Q: The target is the addiction module toxin RelE from the Parcubacteria group.

Target sequence: MYRVVLSRRYKTALKRFSRHKNFDQQLLENIVDTLARGESLLPKHHDHQLTGESQEYRECHVKNNILLMYQKHEDILLLLLVDLGTHDDLFR

Starting antibody Fv, numbered sequentially along each chain: VH: QVQLVQSGAEVKKPGASVKVSCKASGYISILLSINWVRQAPGQGLEWMGWIGFGDGETDYAQKVQGRVTMTADTSTSTAYMDLRSLRSDDTAVYYCARTSILVPTLNFGVWGQGTTVTVSS VL: DIVMTQTPLSLSVTPGQPASISCKSSQSLVDDDGDTRLYWYLQKPGQPPQLLIYEASNRASGVPDRFSGSGSGTDFTLKISRVEAEDVGIYYCMQTLEKRYTFGQGTKVEIK

Backbone model:
Amino acid sequence: MYRVVLSRRYKTALKRFSRHKNFDQQLLENIVDTLARGESLLPKHHDHQLTGESQEYRECHVKNNILLMYQKHEDILLLLLVDLGTHDDLFR
Amino acid sequence: QVQLVQSGAEVKKPGASVKVSCKASGYISILLSINWVRQAPGQGLEWMGWIGFGDGETDYAQKVQGRVTMTADTSTSTAYMDLRSLRSDDTAVYYCARTSILVPTLNFGVWGQGTTVTVSS
Amino acid sequence: DIVMTQTPLSLSVTPGQPASISCKSSQSLVDDDGDTRLYWYLQKPGQPPQLLIYEASNRASGVPDRFSGSGSGTDFTLKISRVEAEDVGIYYCMQTLEKRYTFGQGTKVEIK
Repeated sequence: MYRVVLSRRYKTALKRFSRHKNFDQQLLENIVDTLARGESLLPKHHDHQLTGESQEYRECHVKNNILLMYQKHEDILLLLLVDLGTHDDLFR
Repeated sequence: QVQLVQSGAEVKKPGASVKVSCKASGYISILLSINWVRQAPGQGLEWMGWIGFGDGETDYAQKVQGRVTMTADTSTSTAYMDLRSLRSDDTAVYYCARTSILVPTLNFGVWGQGTTVTVSS
Repeated sequence: DIVMTQTPLSLSVTPGQPASISCKSSQSLVDDDGDTRLYWYLQKPGQPPQLLIYEASNRASGVPDRFSGSGSGTDFTLKISRVEAEDVGIYYCMQTLEKRYTFGQGTKVEIK
């Protein structure tokens, strides 16, 4: 099982999104739990490695146009939550 | 919407034990903890402890250390608080509330409805 | 444990007037990321507590803008710019810097 660590970017983004009434905390928790167990996400989440300058990261779809950007460090069993937001939020 | 639903009111005699349940609706994260907070009549909120769903780890307030056991059943999404050797000053409303490593900005944002425990001779 | 001290413990307010509640912690509530781990709750009569303000100054979802939080370090204030009848209840500050969470004593707000 991976140990979950929150980045500063993720915490900052979370402050913004947790104020919205349509923020789905349970769905985000389910996604992160699945990743932490080393399991694959359901196809609807479109989990994939990013390309180019962001190739060190992965992203998945949480809900609507909100994405979770993360890293897995398999050698130390660490799941780093890097950012949360729209595509524009993550990649400007 | 996430909800926490607690078991019904209890009336106990001094020296007895009480076990209060707190059932969560929907998915229970392995990063979730259930916190127990009590409120004696006319008094403020007093944190009693927490139980983590993923690892079963607990921490208890010193005032209740040795008399309380908190457990969780992930298969039923239910947390329990067992308070033993009851005294009259344990008379209170007992609340459960959730915390999560994942969403610290919303910690203690979801509370159960409360369970009244009355300890009288 | 971190001690949280609220003043006043009781407040009687004429409707439409402002109210101010102070909370002091026995140590700084600023964490390693620079976030202030101070929360405010309202417990309306007969209800469980509900979150008003997180991290000193951020209103939770659905909280009217007449509620504002301020302060950092050890000294914090909750202000209600215009008290309404629905604001009656007990207000608590709480620290989340340490997982052994602690509450202030509570401030009961009543309407004159």

A: Every structure and binding effect discussed here is computed rather than measured.

Q: The first mutation is heavy-chain I101F, where Ile101 in CDR-H3 only grazes the target's Leu6. True or false: this variant binds less tightly than the starting design.

A: False; it is predicted to bind far more tightly, and becomes the reference on which we build. Phe101 packs against the target's strand residues Val4 and Leu6. Its larger ring probably covers hydrophobic surface that isoleucine hardly reaches.

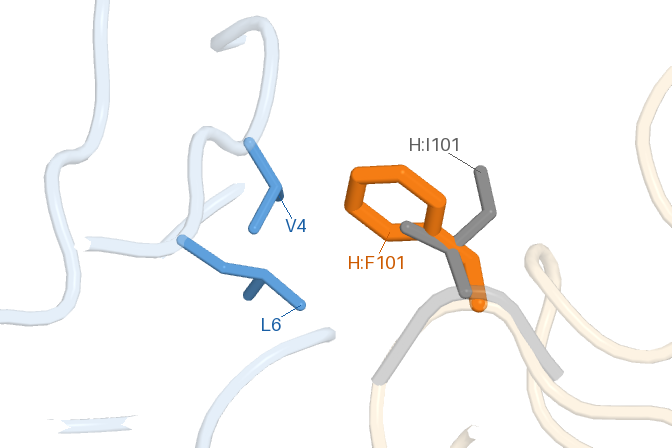
Heavy-chain I101F, with the old side chain gray, the new one orange, and target Val4 and Leu6 blue. Here and below, any dashes link polar atoms that lie close in one sampled model; a bond that most other predictions lack is treated as absent in the text.

Q: Heavy-chain Thr105 touches target Leu14 and Lys15 and hydrogen-bonds to Ser18. Light-chain Tyr54, a framework residue, touches Ser18 and bonds to the target backbone at Lys15 and Arg19. Does binding get worse or better with heavy-chain T105S plus light-chain Y54L?

A: Worse, the predictions say. Ser105 keeps the hydrogen bond but loses the packing, while Leu54 makes no lasting contact. Either loss could be responsible.

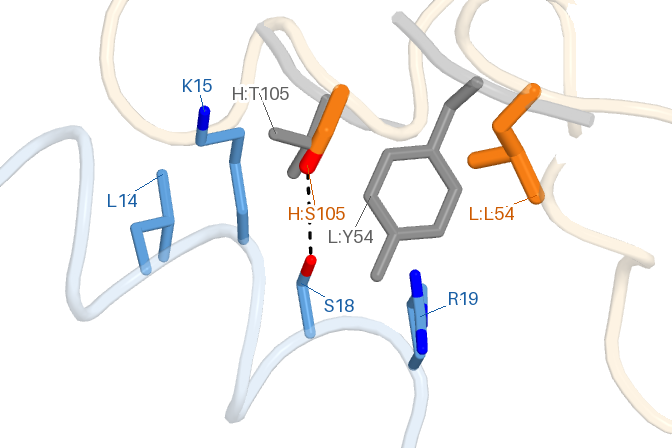
Heavy-chain T105S and light-chain Y54L beside target Leu14, Lys15, Ser18 and Arg19.

Q: Heavy-chain I28L changes a CDR-H1 residue that brushes target Asp33, and light-chain Y54W replaces that same backbone-bonding tyrosine. Do they push affinity up or down?

A: Down, as modelled. Leu28 remains peripheral. Trp54 lies against target Lys15, Ser18 and Arg19 without the backbone bonds, suggesting that aromatic bulk cannot replace tyrosine's hydroxyl.

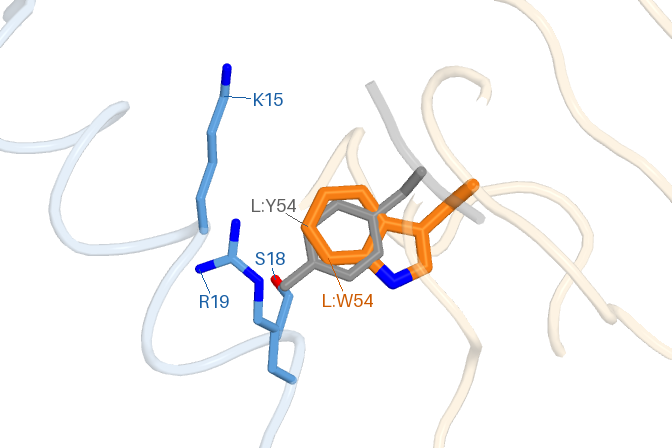
Light-chain Y54W with target Lys15, Ser18 and Arg19.

Q: Heavy-chain Leu102 touches target Glu29 and Val32, and its backbone bonds to Tyr10. Light-chain Arg37 has no stable target contact. Would heavy-chain L102V with light-chain R37L help or hurt?

A: Help, by prediction, and both enter the reference. Val102 keeps those contacts and adds target Leu28, while heavy-chain Pro104 now meets target Leu6 and Leu14. Leu37 stays off the target. CDR-H3 may sit more snugly, but neither mutation can be credited alone.

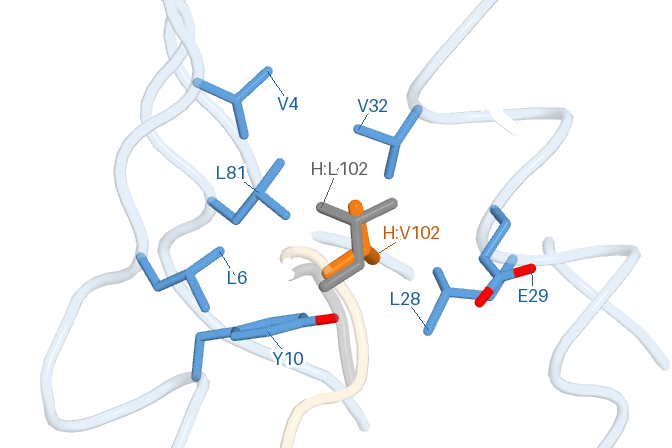
Heavy-chain L102V among target residues including Tyr10, Leu28, Glu29 and Val32.

Q: Light-chain D33Y and Y54E replace a CDR-L1 aspartate salt-bridged to target Lys11 and the tyrosine holding the helix backbone. True or false: this variant binds less tightly than the reference.

A: True, with far weaker predicted binding. Tyr33 touches Lys11 but cannot pair with its charge, and Glu54 scarcely reaches target Arg19. Losing two polar anchors probably explains it.

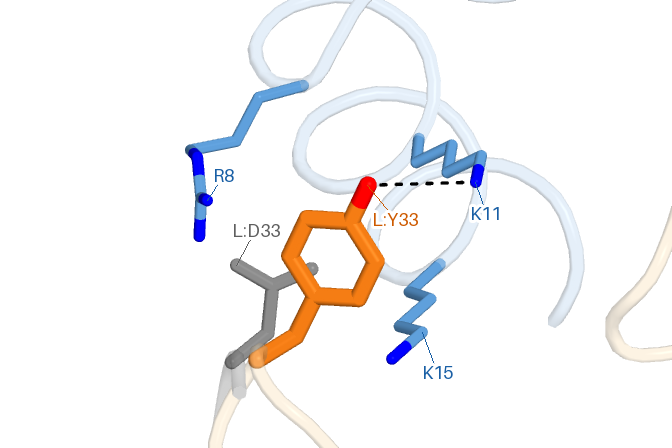
Light-chain D33Y near target Arg8, Lys11 and Lys15, with the old binder laid onto the new pose.

Q: Heavy-chain Leu106 rests against target Ser18, Phe23 and Gln25. Is binding worse or better with L106N?

A: Most likely neither; the prediction is about level, so the reference stays. Asn106 hydrogen-bonds to Gln25, which may offset the lost packing.

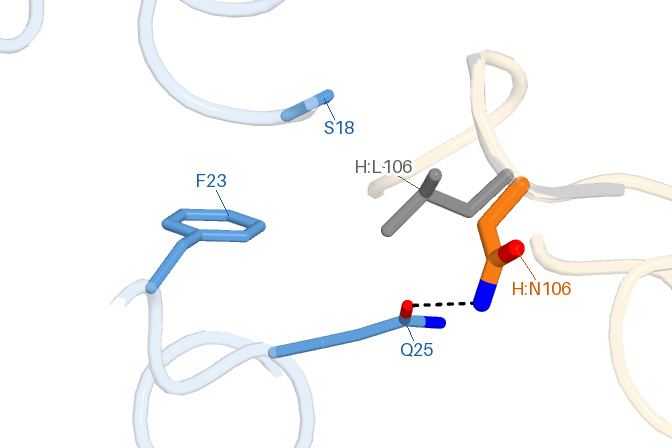
Heavy-chain L106N with target Ser18, Phe23 and Gln25.

Q: Heavy-chain Phe101 covers target Val4 and Leu6, while Thr105 holds the target helix at Leu14, Lys15 and Ser18. Which way do F101P and T105S together move affinity?

A: Sharply down, as computed. Pro101 only skims Leu6, and Ser105 trades its former partners for a bond to target Gln25. Lost hydrophobic contact at both sites is a plausible cause, and proline may also constrain the loop.

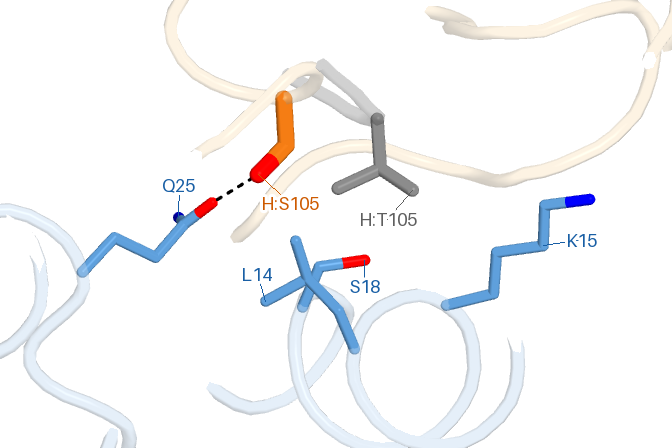
Heavy-chain T105S with target Leu14, Lys15, Ser18 and Gln25.

Q: Heavy-chain Ile30 in CDR-H1 touches target Met1 and Asp33, bonding to the latter through its backbone. Would I30V, again with heavy-chain T105S, help or hurt?

A: Hurt, by a large predicted margin. Val30 keeps Met1 and the backbone bond, and shifts its packing from Asp33 to target Arg37. Ser105 again switches to target Gln25, and heavy-chain Val103 loses target Phe23. The previous variant shares that rearrangement, which casts suspicion on T105S without isolating it.

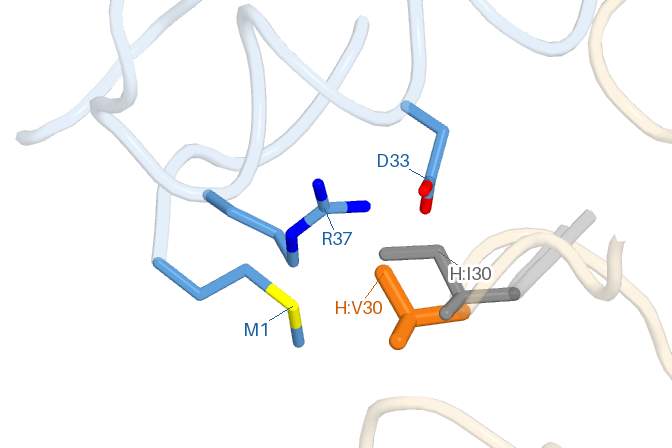
Heavy-chain I30V with target Met1, Asp33 and Arg37.

Q: Heavy-chain Y27D replaces a tyrosine lying against target Gln26 and Asn30, and heavy-chain L106Y replaces the leucine on Ser18, Phe23 and Gln25. True or false: the pair weakens binding.

A: True, in the prediction. Asp27 retains only a backbone bond to Gln26. Tyr106 gains a bond to Ser18's backbone but leaves Phe23. Lost packing may matter, as may placing a negative charge near the target's acidic Glu29 and Asp33.

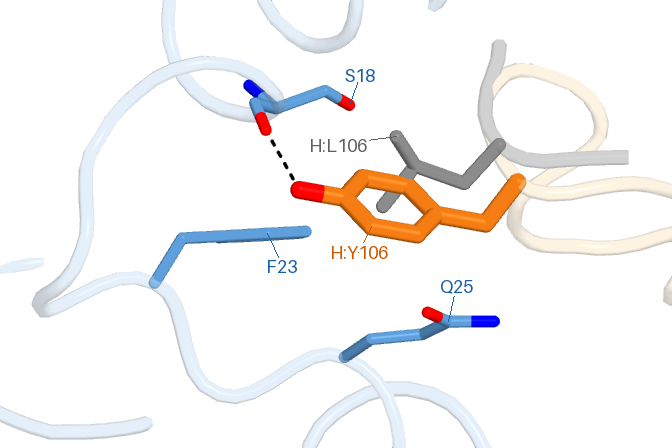
Heavy-chain L106Y with target Ser18, Phe23 and Gln25.

Q: Heavy-chain Val102 contacts target Leu28, Glu29 and Val32, and its neighbor Val103 contacts target Leu14, Phe23 and Gln25. Does binding get worse or better with V102L plus V103S?

A: Much worse is the expectation. Leu102 loses Leu28, while Ser103 bonds to Gln25 and Glu29 but gives up Leu14 and Phe23. Since an earlier reference accommodates Leu102, the likelier cause is serine leaving that hydrophobic patch uncovered.

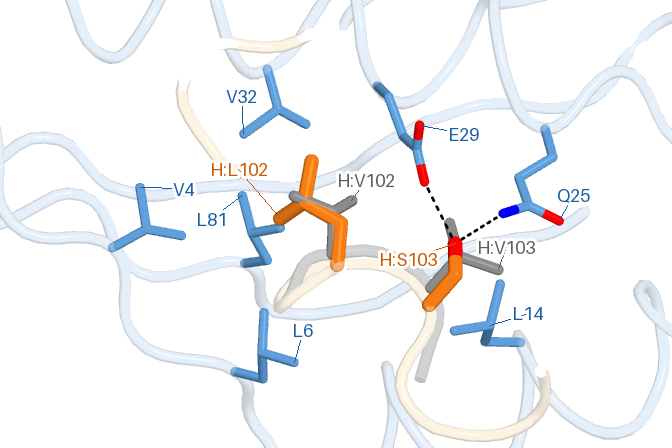
Heavy-chain V102L and V103S among target residues including Leu14, Gln25, Glu29 and Val32.

Q: Light-chain Ser61 in CDR-L2 bonds to the backbone of target Lys21, near heavy-chain Leu106's partner Phe23. Does light-chain S61Y with heavy-chain L106F send affinity up or down?

A: Far down, as modelled. Tyr61 lies along target Arg19, His20 and Lys21 without that bond, and Phe106 keeps only target Gln25. Light-chain Asp31 also loses a salt bridge to target Lys11. The two rings may displace the binder.

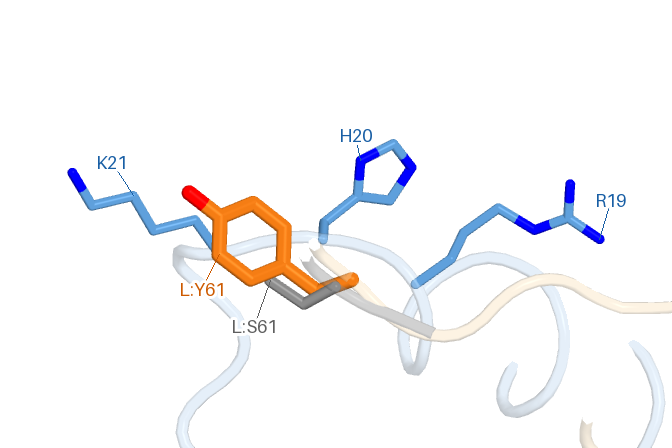
Light-chain S61Y with target Arg19, His20 and Lys21.

Q: Light-chain Tyr54 spans target Lys15, Ser18 and Arg19, making two backbone bonds. Would Y54R alone help or hurt?

A: Hurt, with a large computed loss. Arg54 finds no stable partner, and light-chain contacts with target Lys11 and Lys21 fall away too. This isolates the position's importance; besides losing tyrosine's interactions, arginine is probably repelled by this basic helix.

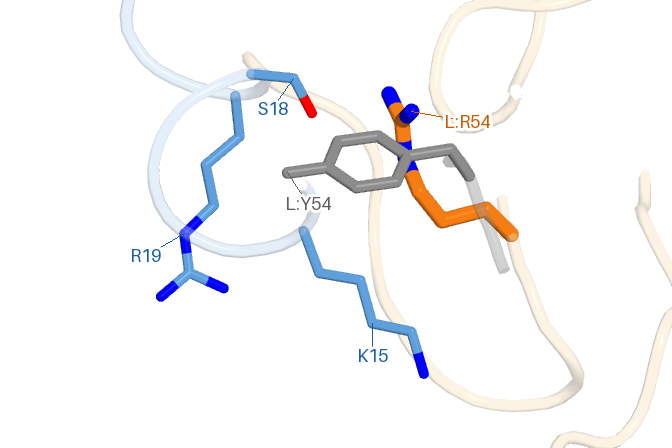
Light-chain Y54R with target Lys15, Ser18 and Arg19.

Q: Heavy-chain Arg98 in CDR-H3 forms a salt bridge with target Glu29. True or false: the R98A variant binds less tightly than the reference.

A: True, far less tightly by prediction. Ala98 has no lasting target contact and other contacts are unchanged, pointing to the lost charge pairing.

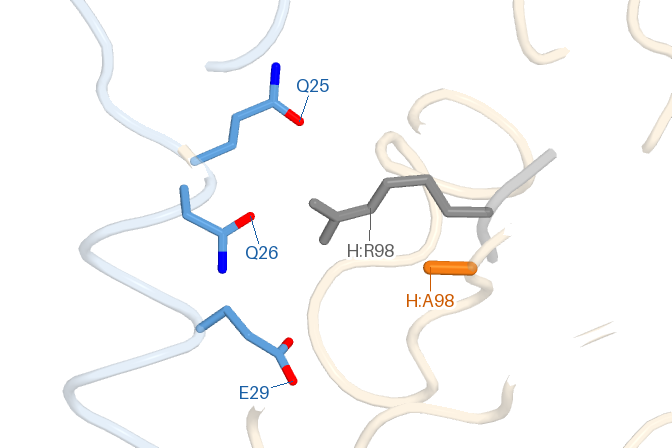
Heavy-chain R98A with target Gln25, Gln26 and Glu29.

Q: Heavy-chain Leu32 makes no consistent target contact, whereas Val102 sits against target Leu28, Glu29 and Val32. Is binding worse or better with heavy-chain L32S and V102L?

A: Better, according to the prediction, so this becomes the reference. Ser32 just brushes Glu29, and Leu102 gives up Leu28. Heavy-chain Tyr27 gains packing against target Glu29, and heavy-chain Arg98 bonds to target Gln25. The smaller serine may let the loops resettle, though the contacts do not clearly explain the gain.

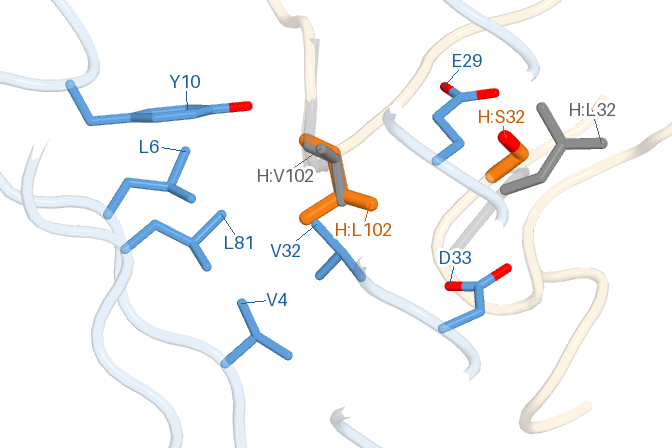
Heavy-chain V102L and L32S among target residues including Tyr10, Glu29, Val32 and Asp33.

Q: Heavy-chain Phe101 covers target Val4 and Leu6, and Leu102 meets target Glu29 and Val32. Would F101S with L102Y help or hurt?

A: Hurt, and the predicted drop is large. Ser101 hardly reaches Leu6. Tyr102 adds contact with Val4 and a hydrogen bond to target Asp33, apparently too little to replace the phenylalanine.

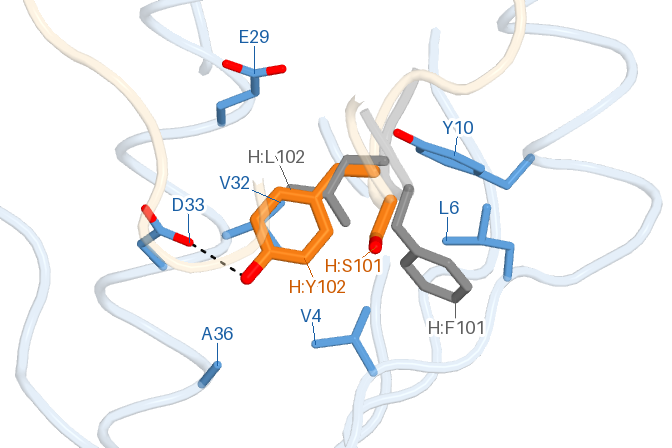
Heavy-chain L102Y and F101S among target residues including Val4, Leu6, Val32 and Asp33.

Q: Which design is best overall?

A: The one carrying heavy-chain L32S and I101F and light-chain R37L, with heavy-chain position 102 back at leucine. It is predicted to bind far better than the start, with a confidently modelled interface.

Its sequence: VH: QVQLVQSGAEVKKPGASVKVSCKASGYISILSSINWVRQAPGQGLEWMGWIGFGDGETDYAQKVQGRVTMTADTSTSTAYMDLRSLRSDDTAVYYCARTSFLVPTLNFGVWGQGTTVTVSS VL: DIVMTQTPLSLSVTPGQPASISCKSSQSLVDDDGDTLLYWYLQKPGQPPQLLIYEASNRASGVPDRFSGSGSGTDFTLKISRVEAEDVGIYYCMQTLEKRYTFGQGTKVEIK

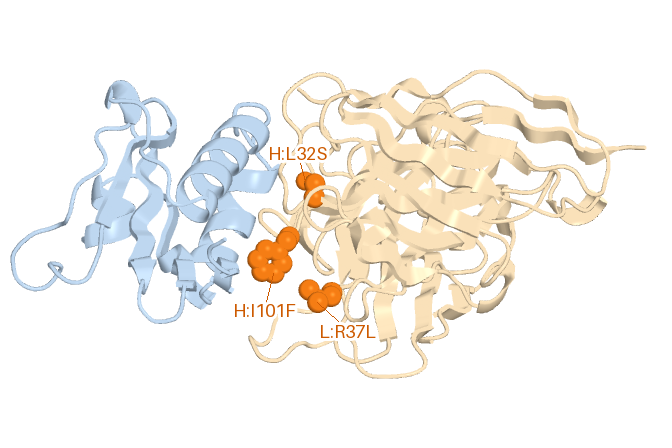
The final complex, with the target pale blue, the binder pale orange and side chains that differ from the start as orange spheres.

Q: What does this target want from a binder?

A: The predictions favor a hydrophobic CDR-H3 center: heavy-chain Phe101 over target Val4 and Leu6, leucine or valine at 102 against target Val32, and Val103 against target Leu14 and Phe23. Threonine seems preferable at heavy-chain 105, although serine appears only in paired mutations, while 106 tolerates asparagine.

Around that center, they favor matched polar groups. Heavy-chain Arg98 and Tyr27 suit the target helix bearing Gln25, Glu29 and Asp33. The target's basic helix suits light-chain Asp33, Asp35 and Glu55, with light-chain Tyr54 bonding to its backbone and a small Ser61 reaching the adjoining loop.

The clearest things to avoid are removing heavy-chain Arg98, replacing light-chain Tyr54 and shrinking heavy-chain Phe101. Paired mutations also argue against serine at heavy-chain 103 and rings at heavy-chain 106 or light-chain 61. Extra hydrogen bonds do not rescue predicted binding in the variants that give up the central hydrophobic contacts.